Scientist: The site on the bacterial ribosomal silencing factor RsfS mixes greasy side chains with acidic ones and exposed loop backbone. A nanobody has to cover the grease while giving any polar group it buries a partner.

The target sequence is MGPSESPGGKVVIDLDSLEKVRIIASTVRDKKAKDVTVLELKEISIITDYFVVCSGESTTQVRAIVDHIEERLRSQGFRPAGVEGYRNSQWILMDFGDVIVHVFEDETRKFYTIEKLWLDAPRIEI

The starting nanobody is QVQLQESGGGLVQAGGSLRLSCAASGNTSGVYSMGWYRQAPGKEREFVAAIEPAGITKYADSVKGRFTISRDNAKNTVYLQMNSLKPEDTAVYYCASNRNKYWGQGTQVTVSS

Modelled complex:
Amino acid sequence: MGPSESPGGKVVIDLDSLEKVRIIASTVRDKKAKDVTVLELKEISIITDYFVVCSGESTTQVRAIVDHIEERLRSQGFRPAGVEGYRNSQWILMDFGDVIVHVFEDETRKFYTIEKLWLDAPRIEI
Amino acid sequence: QVQLQESGGGLVQAGGSLRLSCAASGNTSGVYSMGWYRQAPGKEREFVAAIEPAGITKYADSVKGRFTISRDNAKNTVYLQMNSLKPEDTAVYYCASNRNKYWGQGTQVTVSS
């Protein structure tokens, strides 16, 4: 049985948070991002449901990763509510509401260790 | 196993300001997200603002530009600075943590015209 039908007989396919995460993870891997980590925050964050965290080896690669994410999600009808840190590209945050993406330059990620702020968050393999 | 204690509520005239505080105690090593909700008489509890450990914030549209949330991680305390208060801000304000797993008892804010 395929997707269940909604009332009224139409098939409703909705792009949920996990599907956005899946697209983002695939996108960053296409750009050779390192250490792609997905944190499930649904039970512990008031603000968002998932973090996607990854690294680039240079600020040029970090910008390329972020640009590719934006392009790929726009083709699916999603635009970020905000993008921070793009100018310097040592740590770029993309806010998609239910998913927040963190793209770090490699050494900046080692310094901040953002995953340690969320020790209780499940890590998801995607 | 986490207790949240609000303070700072009261009566204020429209256009005035109040600052709410919420201190977390108990097993605070597991406290991540903290925030504020409010409930006016006869209405559903609604989201006001939240802040995460690294400082990411979110606000309800009705309070953007007037309210500011902040936190002091060393004190396990979150603050809500409320400026340009309106009668429609009158409510019991509740502190919450970790996707609403923990709640405070609430503090009354009354804005008179």

Numbering runs sequentially along each chain, without an antibody scheme. How do the two meet?

Colleague: All structures and binding effects here are predicted, not measured. Binder S33 and R99 lie against the target loop from K42 to D49. Binder Y32 sits by target W118 and D120, and CDR2 covers target I47. This design is our baseline until a trial betters it.

Scientist: Does I to L at position 56, with R to Y at position 99, loosen the hold on the target?

Colleague: Yes, the predicted hold is reduced. In CDR3, R99 hydrogen-bonds to the backbone of target K42, S45 and T48 and forms a salt bridge with D49. In CDR2, I56 rests on target I47 and L93. The variant has no reliable pose. Tyrosine lacks arginine's charge, but either replacement could be responsible.

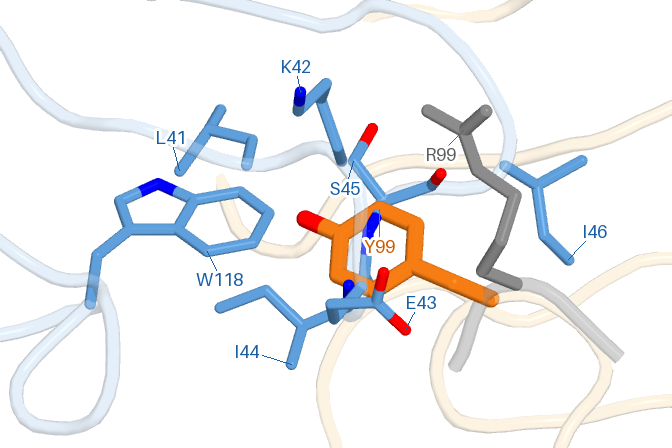
R to Y at position 99 on the earlier pose, near target K42 to I46, with the old side chain gray, the new orange and the target blue. Each close-up shows one of several predicted models, with close polar atoms joined by dashes; the description keeps to bonds found in a majority of the models.

Scientist: Is S to W at position 33 predicted to strengthen or weaken binding?

Colleague: To weaken it greatly. This small CDR1 serine fits against target S45 and I46 and hydrogen-bonds to the I46 backbone. With tryptophan no convincing complex emerges, probably because the ring has no room so close to the loop.

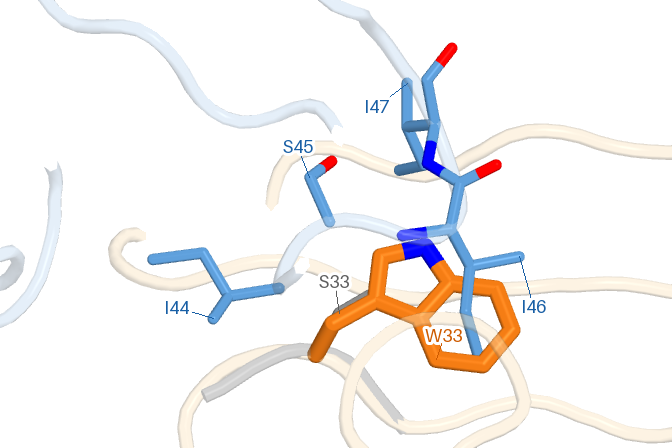
S to W at position 33 on the earlier pose, beside target I44 to I47.

Scientist: How does A to T at position 54, with R to L at position 99, change affinity?

Colleague: The prediction lowers it sharply, and the pose becomes uncertain. Binder A54 only grazes target L117, so it has little to lose. I suspect the leucine, which can supply none of R99's side-chain hydrogen bonds.

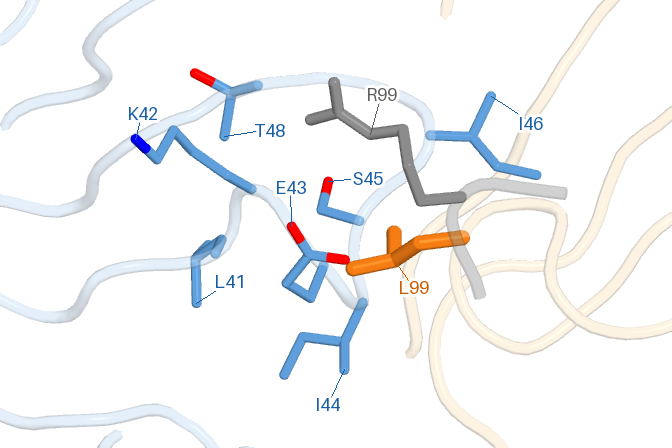
R to L at position 99 on the earlier pose, beside target L41 to I46.

Scientist: How do E to D at position 52 and A to I at position 54 affect the thermodynamic favourability of binding?

Colleague: Computed favourability goes up a lot, and both enter the baseline. In CDR2, the shorter D52 keeps target W118 but gives up I47 and a hydrogen bond to S45. I54 reaches target W91 and I114, which alanine misses, and binder K58 gains a salt bridge with target D95. Burying more hydrophobic surface plausibly helps, though the replacements share the credit.

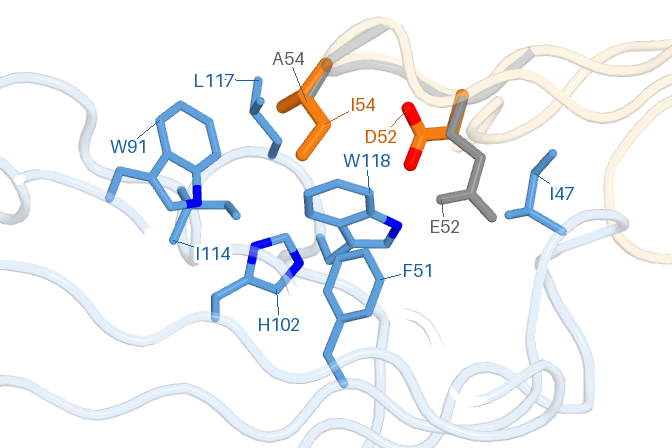
E to D at position 52 and A to I at position 54, with the old binder on the new pose, near target W91, I114 and W118.

Scientist: Say whether Y to K at position 32, with R to W at position 99, raises binding.

Colleague: It doesn't; predicted binding falls steeply, with no dependable pose. In CDR1, Y32 lies against target I44, L117 and W118 and hydrogen-bonds to both the side chain and backbone of D120. The variant removes that ring and R99's charge together, so the blame can't be divided.

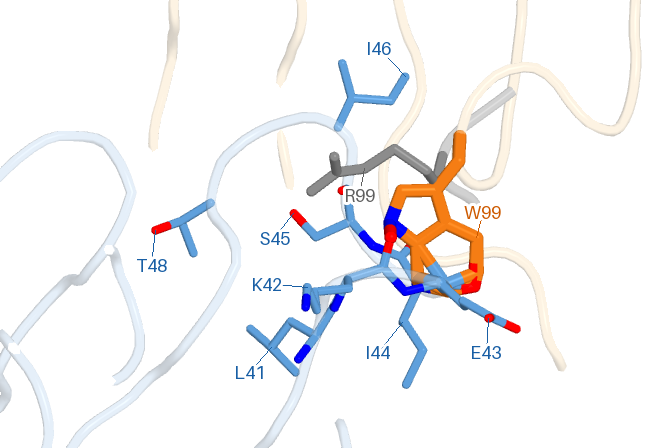
R to W at position 99, beside target L41 to I46 and T48.

Scientist: Is the variant with Y to F at position 32 and N to H at position 100 predicted to bind more strongly?

Colleague: No, more weakly. F32 still meets target I44, W118 and D120, but loses L117 and the hydrogen bonds to D120. Binder N100 only brushes target I46, and histidine makes no lasting contact, so the missing hydroxyl is the likelier cause.

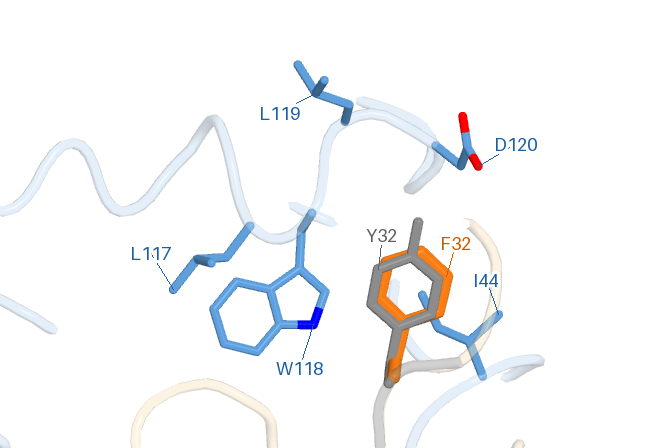
Y to F at position 32, near target I44, W118 and D120.

Scientist: Does Y to L at position 32 loosen the hold?

Colleague: Yes, the modelled hold is much reduced. Of tyrosine's target partners, leucine keeps only W118. A hydrophobic side chain alone seems insufficient without the ring's reach and the bonds to D120.

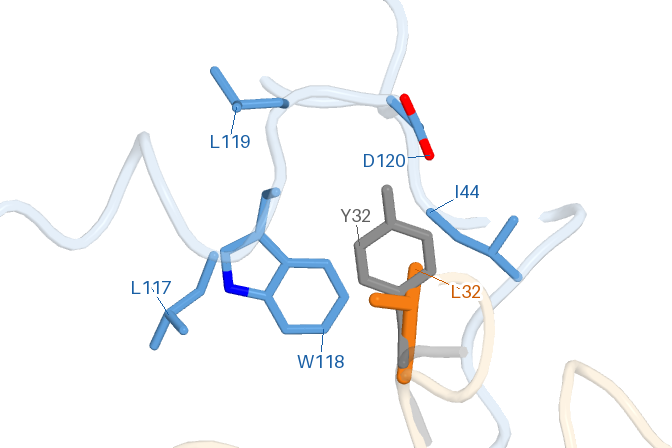
Y to L at position 32, near target I44, W118 and D120.

Scientist: Would D to E at position 52, with R to K at position 99, strengthen or weaken binding?

Colleague: It's predicted to weaken it. E52 recovers target I47 and the hydrogen bond to S45. K99 lies along target E43, I44 and S45, but loses the backbone hydrogen bonds and the D49 salt bridge. Positive charge may not be enough, since arginine's flat guanidinium can serve more acceptors at once. The reversal at 52 could contribute too.

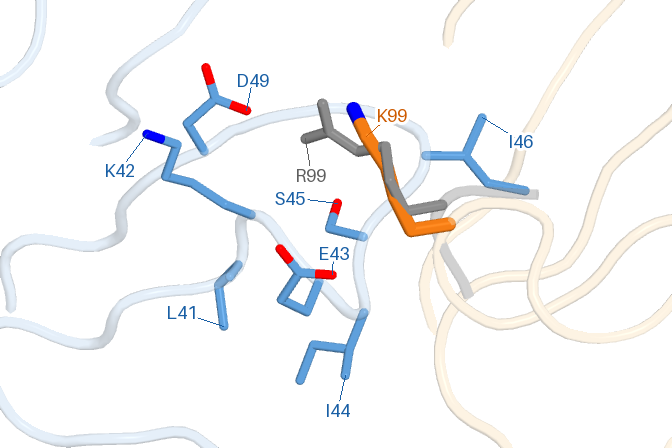
R to K at position 99, near target K42 to S45 and D49.

Scientist: How does P to L at position 53 change affinity?

Colleague: It raises predicted affinity and joins the baseline. Both side chains rest on target L117 and W118, while neighbouring binder D52 now reaches target I47. Leucine may fit that greasy patch better or free the CDR2 backbone; the contacts don't settle which.

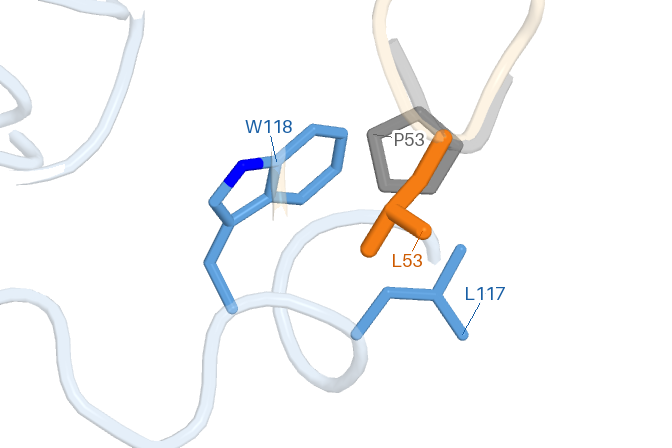
P to L at position 53, against target L117 and W118.

Scientist: How does Y to F at position 32, by itself, affect the favourability of binding?

Colleague: It goes down in the prediction. The ring leaves target W118 and D120 for L41, S45, F51 and L117, keeping I44, and binder R99 also picks up target I44. That new packing apparently can't repay the hydrogen bonds to D120, which argues for the hydroxyl.

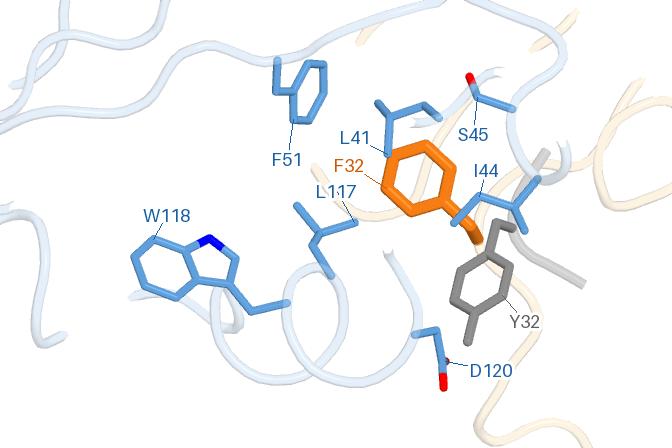
Y to F at position 32, among target L41, I44, F51, W118 and D120.

Scientist: Say whether I to T at position 51, with S to V at position 97, raises binding.

Colleague: It does in the model, and both carry into the baseline. Before and after, binder position 51 in CDR2 only skims target I47, and position 97 in CDR3 skims target I46. The contacts don't explain the gain.

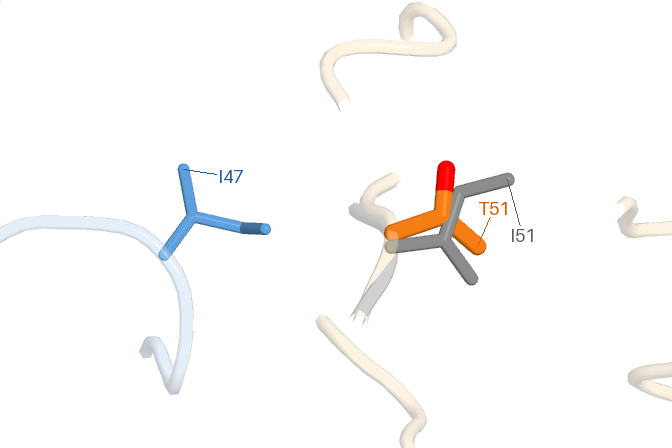
I to T at position 51, near target I47.

Scientist: Does the variant with G to A at position 30 and S to N at position 33 bind more strongly?

Colleague: No, it's expected to bind more weakly. Position 30 stays at the fringe of target D120. Baseline S33 hydrogen-bonds to the backbone of target I44 and I46, whereas N33 merely touches S45. Binder I54 gains target W91, and R99 gains a backbone bond with target I44, evidently without compensating. Asparagine may be too long for serine's niche.

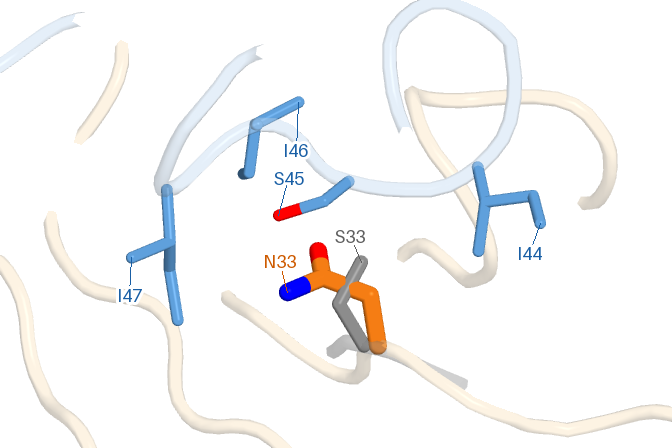
S to N at position 33, beside target I44 to I47.

Scientist: Does V to L at position 97, with R to H at position 99, loosen the hold?

Colleague: Yes, the predicted hold is greatly reduced. L97 loses valine's faint contact with target I46. H99 keeps only target S45, including its backbone hydrogen bond. Shorter and mostly neutral, histidine presumably can't bridge to K42, T48 and D49.

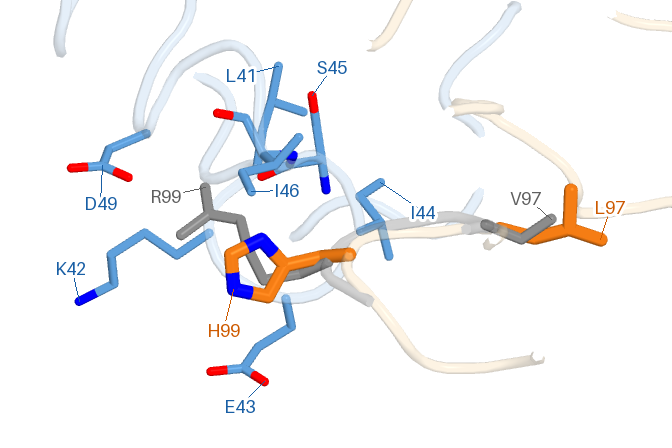
R to H at position 99 and V to L at position 97, near target K42 to I46 and D49.

Scientist: Is Y to T at position 32, with R to W at position 99, predicted to strengthen or weaken binding?

Colleague: To weaken it severely, leaving no credible pose. Threonine has a hydroxyl but probably can't carry it as far as target D120, and tryptophan can't form R99's salt bridge. Either loss might suffice.

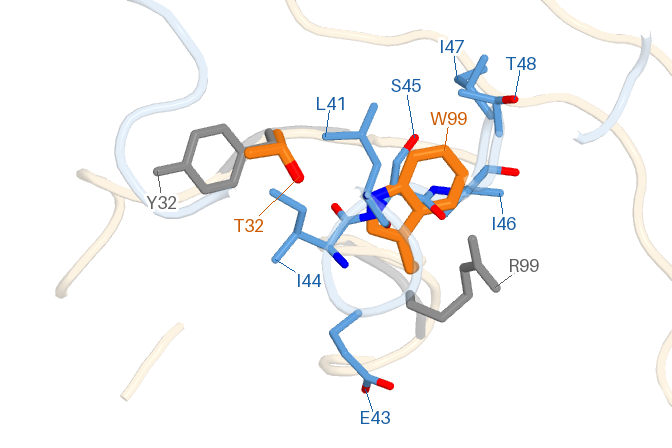
R to W at position 99 and Y to T at position 32 on the earlier pose, near target E43 to T48.

Scientist: How does S to N at position 33, with I to F at position 56, change affinity?

Colleague: Predicted affinity drops a long way, and the pose is unresolved. Baseline I56 nestles among target I47, F51, L93 and I100. A rigid ring may crowd that cluster, on top of asparagine endangering S33's hydrogen bonds.

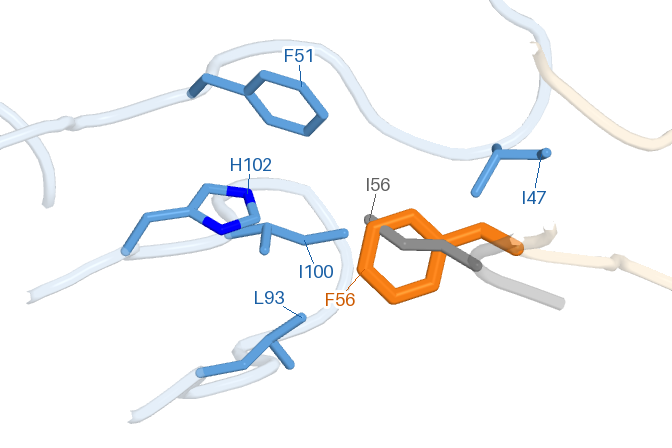
I to F at position 56, among target I47, F51, L93 and I100.

Scientist: How does K to H at position 58 affect the favourability of binding?

Colleague: Computed favourability falls markedly, with no trustworthy pose. In CDR2, K58 lies across target I47, pairs with D95 and hydrogen-bonds to the G97 backbone. Histidine likely lacks both the length and the steady charge for that job.

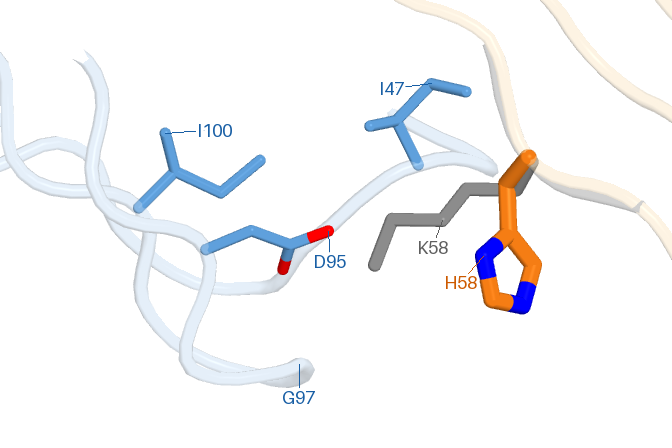
K to H at position 58 on the earlier pose, near target I47, D95 and G97.

Scientist: Say whether G to R at position 35, with R to N at position 99, raises binding.

Colleague: It doesn't; modelled binding is far lower and the placement unclear. Binder G35 only just meets target I46, and arginine may be too bulky there. Asparagine at 99 is polar, but short and uncharged. Their effects can't be separated.

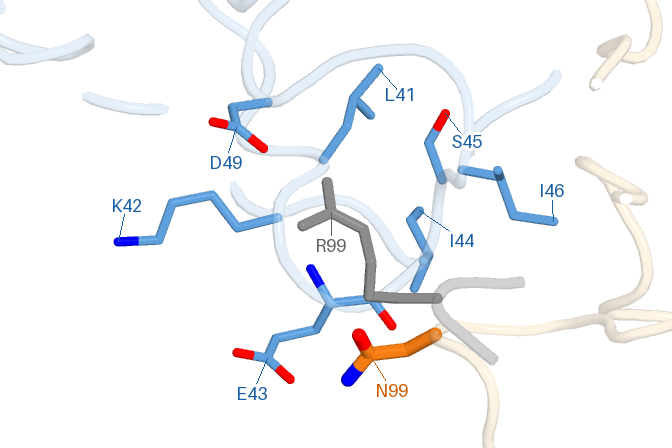
R to N at position 99 on the earlier pose, near target K42 to I46 and D49.

Scientist: Is the variant with only R to L at position 99 predicted to bind more strongly?

Colleague: No, far more weakly, and without a settled pose. This single replacement is enough to do the damage. Leucine would presumably leave the target's loop carbonyls and D49 without their partner.

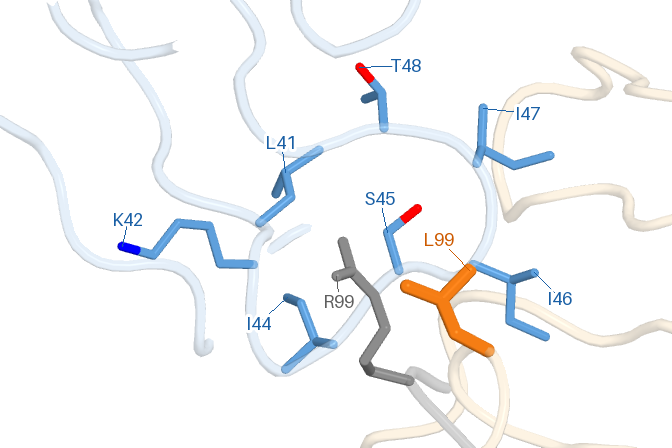
R to L at position 99 on the earlier pose, near target K42, S45 and T48.

Scientist: Does A to D at position 50, with R to L at position 99, loosen the hold?

Colleague: Yes, the predicted hold is heavily reduced, and no pose is convincing. In CDR2, A50 sits against target I46, an unpromising place for a charge. But leucine at 99 is already very costly alone, so aspartate's share is unknown.

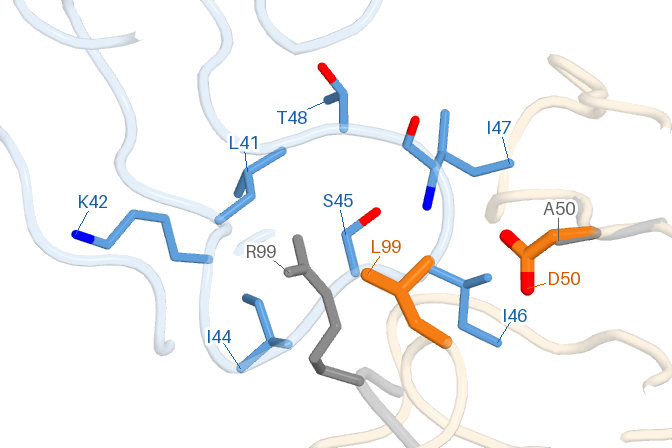
R to L at position 99 and A to D at position 50 on the earlier pose, near target I44 to T48.

Scientist: Which design comes out best overall?

Colleague: The one carrying I to T at position 51, E to D at 52, P to L at 53, A to I at 54 and S to V at 97. It's predicted to bind far better than the start, and its interface is modelled with confidence.

Its sequence is QVQLQESGGGLVQAGGSLRLSCAASGNTSGVYSMGWYRQAPGKEREFVAATDLIGITKYADSVKGRFTISRDNAKNTVYLQMNSLKPEDTAVYYCAVNRNKYWGQGTQVTVSS

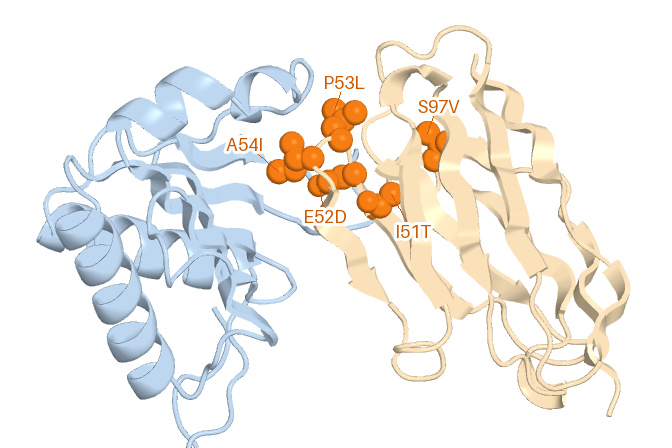
The whole final complex, with the target pale blue, the binder pale orange and side chains that differ from the start as orange spheres.

Scientist: What does this target want from a binder?

Colleague: The predictions favour precise polar contacts beside hydrophobic packing. They favour arginine at binder position 99 for the target's loop backbone and D49, small serine at 33 for the same loop, tyrosine at 32 for target D120, and lysine at 58 for target D95. In CDR2 they favour aliphatic side chains: L53 on target L117, I54 on target F51 and I114, and I56 on the cluster around target I47. Support for I54 and I56, like that for D52, T51 and V97, comes only from paired replacements. They disfavour bulk at 33, losing the ring or hydroxyl at 32, shortening and neutralising 58, and every substitute tried at 99, even one that keeps the charge.